# Varying a minibinder against an Acinetobacter zinc ribbon protein

The target is a zinc ribbon domain-containing protein from Acinetobacter baumannii.

Target sequence: MAVFFAVVGKIAGPSKPEKVASSQETTQDASVTSEPTKKENWINHVSKDEMRGTETRATRTISTNEADFEFPYNGGSNLVLTVRKGNGGTDLILNITKGQFICSSFDGCKVNFKFDSGKIQTVTMVGSDTHDTDILFVESEKTTKMLIQKLKESKKLIIEPSFFQEGTKQFTFDVEGFQEP

Starting binder: MKSFEIELNGKKYLALVDKEGDSYHILIFLVEGGEATFLFASEIPEDELSEDFEEMYEQIKEIIEEYLQ

A model of the two together, with the target as the first chain:
């Protein structure tokens, strides 16, 4: 297997070196808390279809915590948040790494979102056309646009979906640094 | 999107695998204390990564092992 080495993670180790060694330290320690480490909450990707002249842009972040599910989904589960812009518009997508979202064809899947210390917003989501139980899409373009604007303005997001036989679980995201793809 | 939990040398890794066009886009996270930290991304042509779940798992495990060298 040929694997191209694209080391994308440029997040250095601890942001606060403790050693007293250089003349640069005196100025920066006294008045500046600058960090050599950059926090990368969002992982960007561009996929191109050169034959059709189309392009998909996506940005993705993963929850900072895991939810605990029972067998067979035990061992920790993460929620993944994706904003994807393609030829047909923009989607806001949730994936769960272990577990099954519960979604009703009558009521849709109601998922709670809370940005920073703001009010809880109940978002209507829908499953895929192929009935996969580990993916949800925000149903309406209007709601997608509103959520994208909130992501631009926020540092923290809590998302609370419902899961088959597991009730609701809360997933926290560091959303600072979001840029619309 | 497929996800794989891979344990190597007592550490837990999470791989997220999406097929986009003619390629797989793979994200690798280190999971410690329930917290996921992004390590690297890889892009692999679709004919170079098996669609078989067990074979794909072993290939991704090899990718992570190579990164850790």
């Amino acid at each position: 297997m040929a694997v191209f080495f694209a080391v994308v993670g440029k997040i250095a180790g601890p942001s606060k070196p403790e050693k007293v060694a250089s003349s640069q330290e005196t100025t920066q320690d006294a008045s500046v808390t600058s960090e050599p480490t950059k926090k990368e909450n969002w992982i960007n990707h561009v996929s191109k279809d050169e034959m059709r002249g189309t392009e998909t842009r996506a940005t993705r972040t993963i929850s900072t915590n895991e939810a605990d599910f029972e067998f067979p989904y035990n061992g920790g589960s993460n929620l993944v948040l994706t904003v994807r812009k393609g030829n047909g518009g923009t989607d806001l997508i949730l994936n769960i790494t272990k577990g099954q979202f519960i979604c009703s064809s009558f009521d849709g899947c109601k998922v709670n979102f809370k940005f920073d210390s703001g009010k809880i917003q109940t978002v209507t989501m829908v499953g895929s056309d192929t009935h996969d139980t580990d993916i949800l899409f925000v149903e309406s373009e209007k709601t997608t646009k509103m959520l994208i604007q909130k992501l631009k303005e926020s540092k923290k997001l809590i998302i609370e979906p419902s899961f088959f036989q597991e009730g609701t679980k809360q997933f926290t995201f560091d959303v600072e640094g979001f840029q619309e793809p | 999107m497929k996800s794989f939990e891979i344990e190597l040398n007592g550490k837990k890794y999470l791989a997220l695998v999406d097929k986009e066009g003619d390629s797989y886009h793979i994200l690798i996270f280190l999971v410690e204390g329930g917290e996921a930290t992004f390590l690297f991304a890889s892009e692999i042509p679709e004919d170079e990564l098996s669609e078989d779940f067990e074979e794909m798992y072993e290939q991704i495990k090899e990718i992570i092992e190579e990164y850790l060298q």

All structures and effects here were computed, not measured, with each outcome drawn from a comparison of predicted interfaces.

## 1. Phe38 to Tyr

Phe38, on the binder's fourth strand, rested against the target's Ile43. Changing it to Tyr brought no appreciable change in predicted affinity. Tyr kept the contact in a shifted pose, probably because it offers the same flat ring. The starting binder remained the parent, the best design so far.

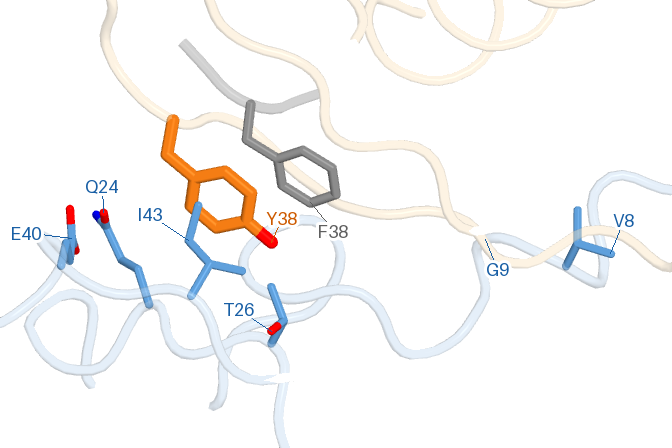
Phe38 to Tyr near the target's Glu40 and Ile43, with the old side chain gray, the new one orange and target residues blue. The close-ups each come from a single predicted structure, whose polar contacts are dashed; the text goes by what most predictions agree on, which may be fewer bonds.

## 2. Phe53 to Glu and Glu66 to Asp

Both positions lay in the binder's helix, without lasting target contacts. With these substitutions, the modelled grip tightened. The pose shifted, but neither new residue engaged the target steadily, so the contacts left the gain unexplained. This mutant became the parent.

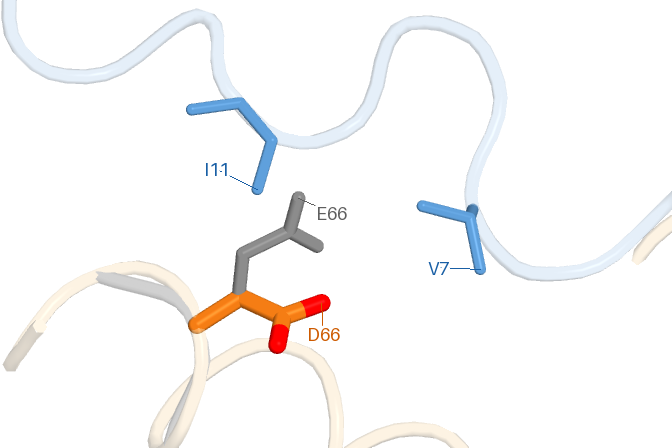
Glu66 to Asp near the target's Val7 and Ile11, with the old binder laid onto the new pose.

## 3. Phe29 to Leu and Phe38 to Val

The binder's Phe29, on the third strand, touched the target's Ile43 and Ile62, while Phe38 also met Ile43. Replacing both rendered the binder far less potent in the prediction. No reliable pose emerged. Smaller side chains may have left this hydrophobic patch poorly covered, and the parent was kept.

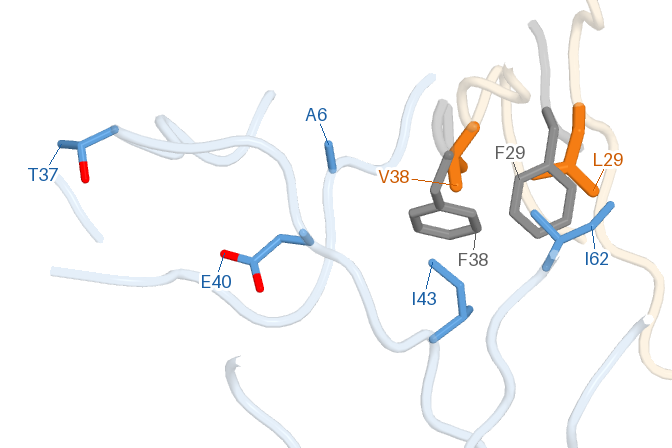
Phe29 to Leu and Phe38 to Val, with the target's Ile43 and Ile62.

## 4. Ser3 to Asn and Phe38 to Leu

Ser3, on the binder's first strand, lay against the target's Thr97 and hydrogen-bonded to its backbone; Phe38 covered target Ile43. The mutant's predicted interaction lost much of the parent's strength. These contacts all survived in a shifted pose, so they offered no explanation. Neither substitution was retained.

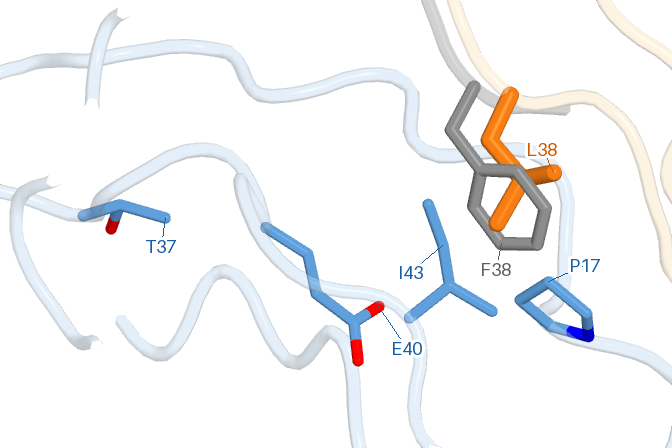
Phe38 to Leu near the target's Glu40 and Ile43.

## 5. His25 to Tyr and Phe38 to Val

The binder's His25, on the third strand, leaned on the target's His45, and Phe38 on Ile43. Given both substitutions, predicted binding dropped steeply. The complex could not be modelled with confidence. Val38 was a suspect, being shared with mutant 3, but was not tested alone. The parent stayed.

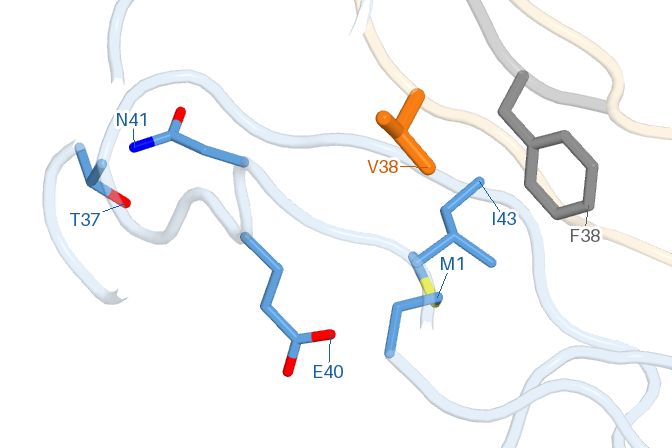
Phe38 to Val near the target's Asn41 and Ile43.

## 6. Ser3 to Tyr and Glu35 to Ser

The binder's Ser3 bonded to the backbone of target Thr97, while Glu35, on the fourth strand, grazed target Thr64. The predicted outcome was a large loss of affinity. Tyr3 still touched Thr97 but hydrogen-bonded to the target's Asn95 instead, and the binder's Met1 lost hold of Asn95. Ser35 still only brushed Thr64, although binder Gly34 gained a backbone hydrogen bond with target Glu66. The bulky Tyr may have unsettled the first strand. Both substitutions were dropped.

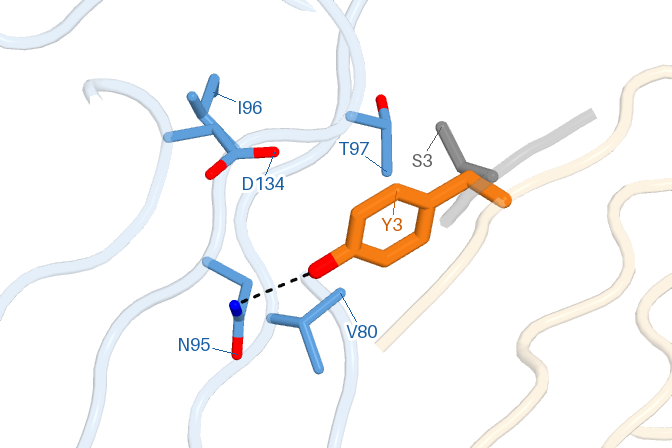
Ser3 to Tyr beside the target's Asn95 and Thr97.

## 7. Leu27 to Arg and Asp66 to Glu

Leu27, on the binder's third strand, sat against the target's Ile43; binder Asp66 had no regular partner. Altering both greatly loosened the computed grip. No trustworthy pose was found. Arg27 seemed the likelier cause, since it would bring positive charge to hydrophobic Ile43, near the target's likewise positive Arg60. The parent was unchanged.

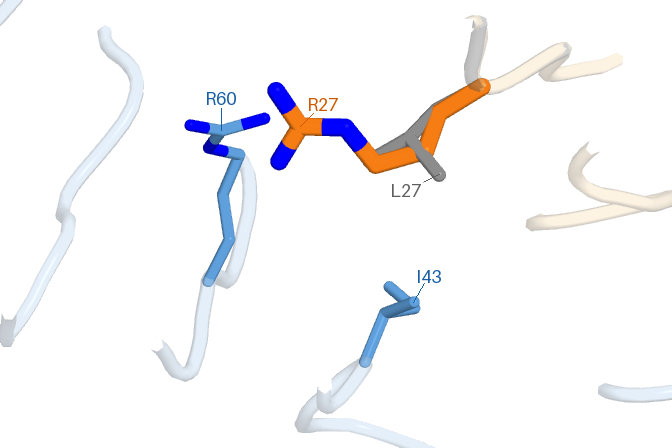
Leu27 to Arg near the target's Ile43 and Arg60, with the mutant laid onto the earlier design's pose.

## 8. Lys12 to Thr and Asp66 to Glu

Lys12, on the binder's second strand, formed a salt bridge with the target's Glu66 and a hydrogen bond to its Gly75 backbone. The binder's Asp66 held nothing steadily. The substitutions left predicted potency about the same. Thr12 lost both links, binder Glu66 found no partner, and binder Leu14 slipped off target Asn78. The lysine's bonds thus appeared dispensable, perhaps because water competes well for such polar groups. The parent stayed.

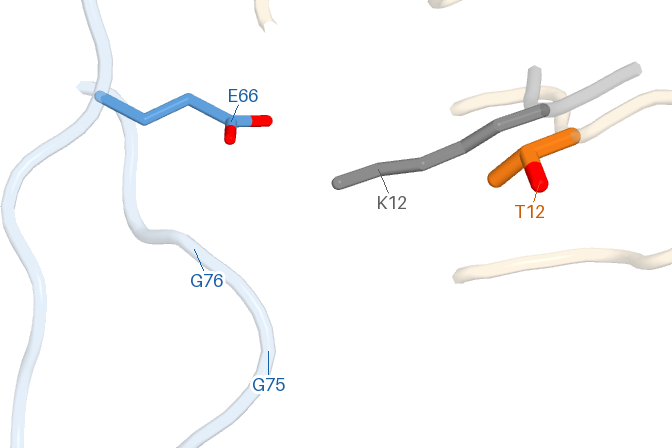
Lys12 to Thr near the target's Glu66 and Gly75.

## 9. His25 to Phe

The binder's His25 rested on the target's His45. With Phe there, the modelled interaction kept roughly the parent's strength. Phe still met His45, suggesting that a ring sufficed without histidine's polar nitrogens. It was not carried forward.

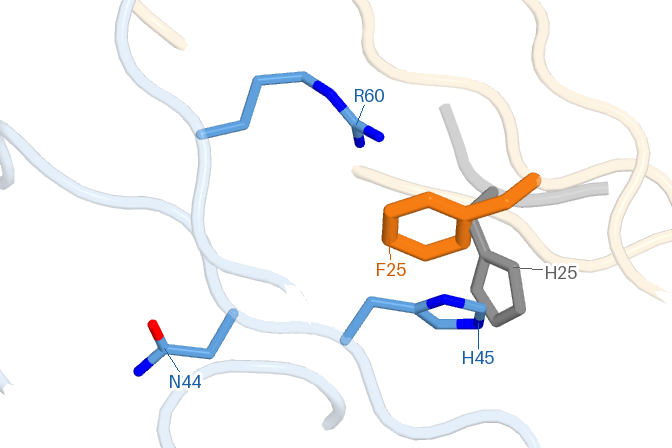
His25 to Phe beside the target's His45 and Arg60.

## 10. Phe38 to Ile

Here only the binder's Phe38, a partner of target Ile43, was replaced. Predicted binding fell. Ile38 still reached Ile43, but the pose shifted and binder Phe29 no longer did. A branched side chain probably filled this space less well than Phe or Tyr, and the parent was kept.

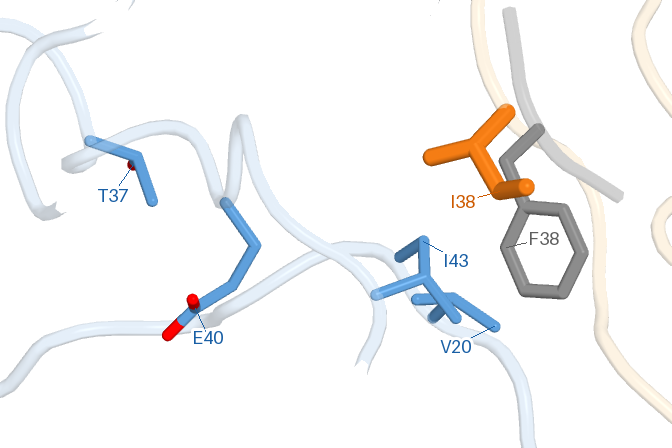
Phe38 to Ile near the target's Glu40 and Ile43.

## 11. Ala36 to Pro and Phe38 to Ile

On the binder's fourth strand, Ala36 touched the target's Ile62 and Phe38 its Ile43. Predicted affinity for this mutant was essentially unchanged from the parent's. Ile38 kept its contact and Pro36 reached both Ile62 and target Thr64, though binder Leu14 left target Asn78. Since Ile38 alone had cost predicted affinity, Pro36 apparently compensated, perhaps through its broader contact. Neither was adopted.

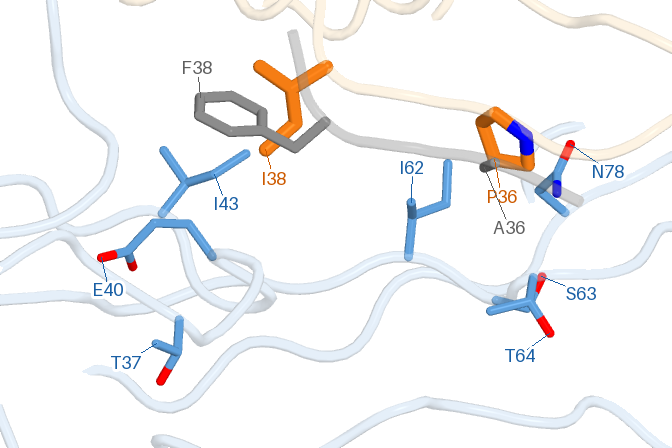
Ala36 to Pro and Phe38 to Ile, with the target's Ile43, Ile62 and Thr64.

## 12. Phe29 to Tyr

The binder's Phe29 spanned the target's Ile43 and Ile62. Adding a hydroxyl to its ring tightened the predicted grip. In the shifted pose Tyr29 touched only Ile62, with no new hydrogen bond to the target, so the contacts did not account for the gain. This mutant became the parent.

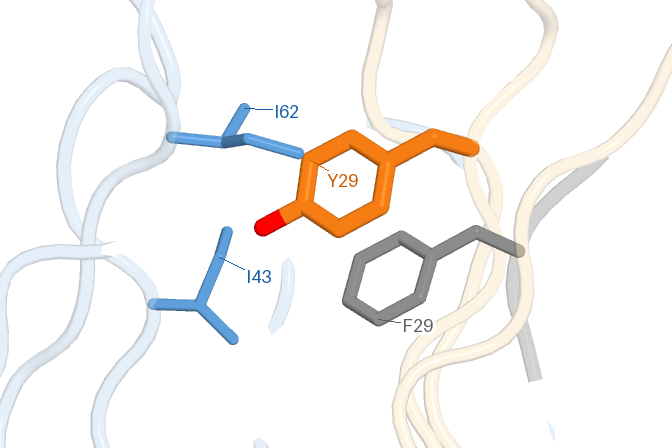
Phe29 to Tyr beside the target's Ile43 and Ile62.

## 13. Gly34 to Glu and Phe38 to His

Gly34, in a binder loop, skimmed the target's Thr64, Asn65 and Glu66, while Phe38 lay on Ile43. The pair of substitutions made the binder less potent in the model. Glu34 pressed against the like-charged target Glu66, and His38 kept the Ile43 contact with a more polar ring. Either charge repulsion or poorer hydrophobic packing could have been responsible. The parent stayed.

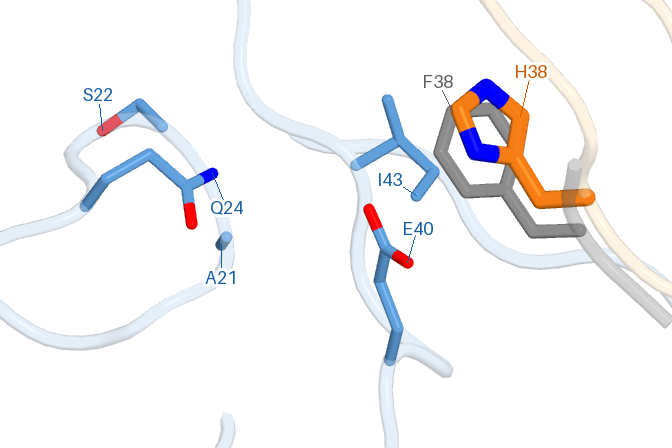
Phe38 to His near the target's Glu40 and Ile43.

## 14. Asp66 to Lys

In this parent, the binder's Asp66 just brushed the target's Lys16. With the charge reversed, the predicted interaction held about the same strength. Lys66 made no persistent contact, suggesting that this helix position contributed little directly. Asp was retained.

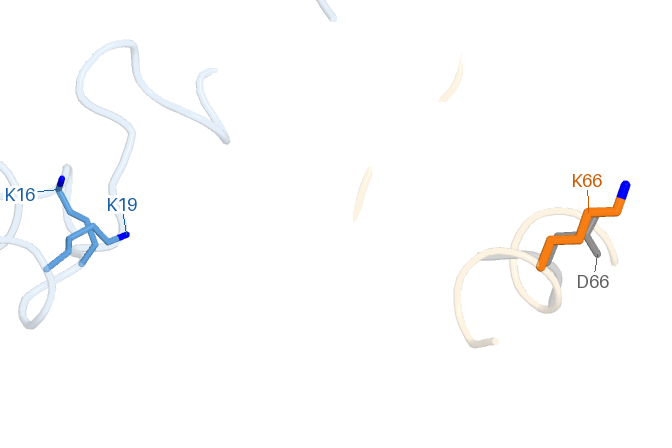
Asp66 to Lys near the target's Lys16 and Lys19.

## 15. Asp18 to Gly and Phe38 to Val

Asp18, on the binder's second strand, formed a salt bridge with the target's Arg60, and Phe38 covered Ile43. With both replaced, computed binding dropped sharply. The binder took a different pose, in which Val38 still touched Ile43 but the salt bridge was gone. The missing charge, glycine's flexibility and the lost ring could all have contributed. The parent was kept.

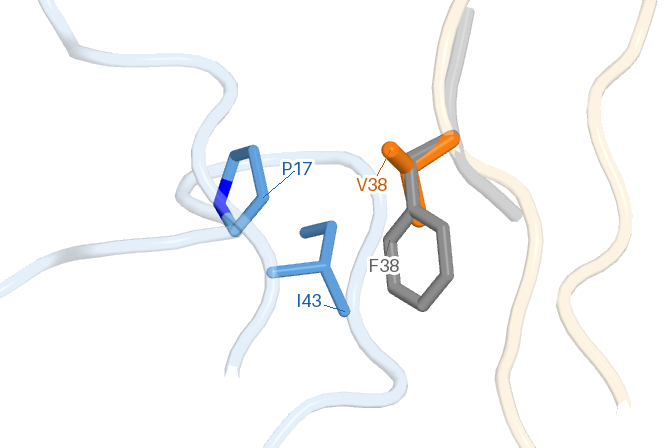
Phe38 to Val near the target's Pro17 and Ile43, with the old binder laid onto the new pose.

## 16. Lys12 to Tyr and Ala36 to Met

The binder's Lys12 bonded to the target's Glu66 and Gly75, and Ala36 touched Ile62. The prediction was a large loss of affinity. Tyr12 had no steady partner, while Met36 reached target Ile62 and Glu66. Mutant 8 had tolerated losing the lysine's bonds, so the long Met may have crowded the interface, though Tyr12 could also have been at fault. Neither was kept.

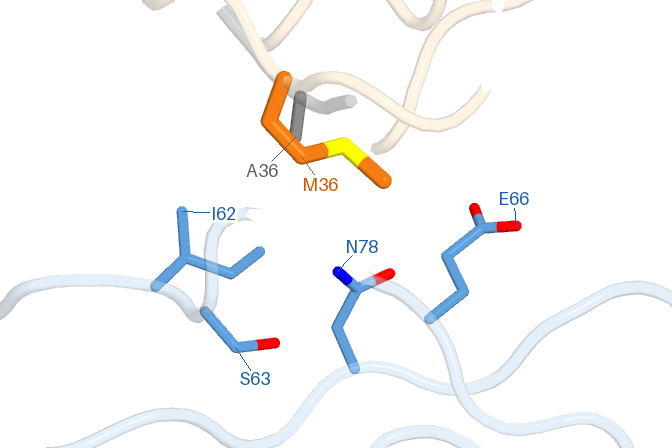
Ala36 to Met beside the target's Ile62 and Glu66.

## 17. Leu14 to Ile and Gly21 to Val

Leu14, on the binder's second strand, touched the target's Asn78; Gly21, in a loop, had no stable contact. These substitutions tightened the modelled grip. In a different pose, Ile14 met target Ile62 as well as Asn78, and Val21 lay against target Asp49. Either added contact may have helped, as might isoleucine's preference for strands. Both were carried forward.

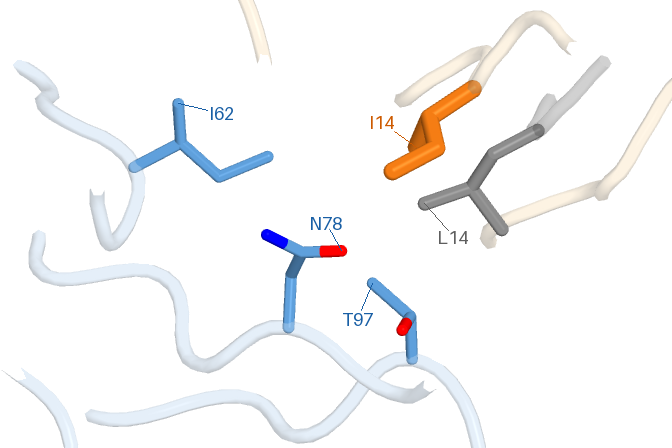
Leu14 to Ile among the target's Ile62, Asn78 and Thr97.

## What this target wants

Mutant 17 was the best design, with a confidently modelled interface and far better predicted binding than the start. It carried Leu14 to Ile, Gly21 to Val, Phe29 to Tyr, Phe53 to Glu and Glu66 to Asp.

Final binder: MKSFEIELNGKKYIALVDKEVDSYHILIYLVEGGEATFLFASEIPEDELSEDEEEMYEQIKEIIEDYLQ

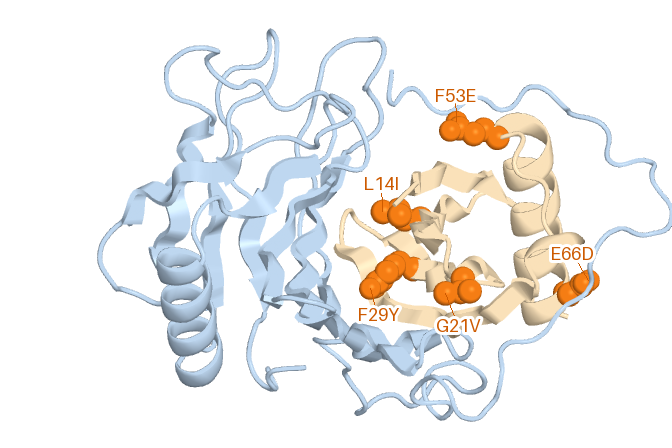
The final complex, with the target pale blue, the binder pale orange and side chains that differ from the start as orange spheres.

The predictions favor a binder sheet that covers the target's Ile43, Ile62 and Val80 with largely hydrophobic side chains. On the binder, that means Phe or Tyr at 38, Tyr at 29, Leu at 27, Ile at 14 and a compact Ala or Pro at 36, alongside the untested Leu16. A ring at binder position 25, His or Phe, suits the target's His45.

Around this patch, the favored design keeps Ser3 against target Thr97 and Asp18 paired with target Arg60, and sets Val21 against target Asp49, though none was varied alone. Its Glu5 and Glu20, never varied, bond to the target's Lys98 and His45. The binder's Lys12 salt bridge and its charge at 66 appear to matter less.

The predictions argue against replacing the ring at binder position 38 with an aliphatic side chain, which broke even only alongside Pro36. More tentatively, since these came in pairs, they disfavor larger residues at 3, a long one at 36, Arg at 27, Gly at 18, and an acid at 34 facing the target's Glu66.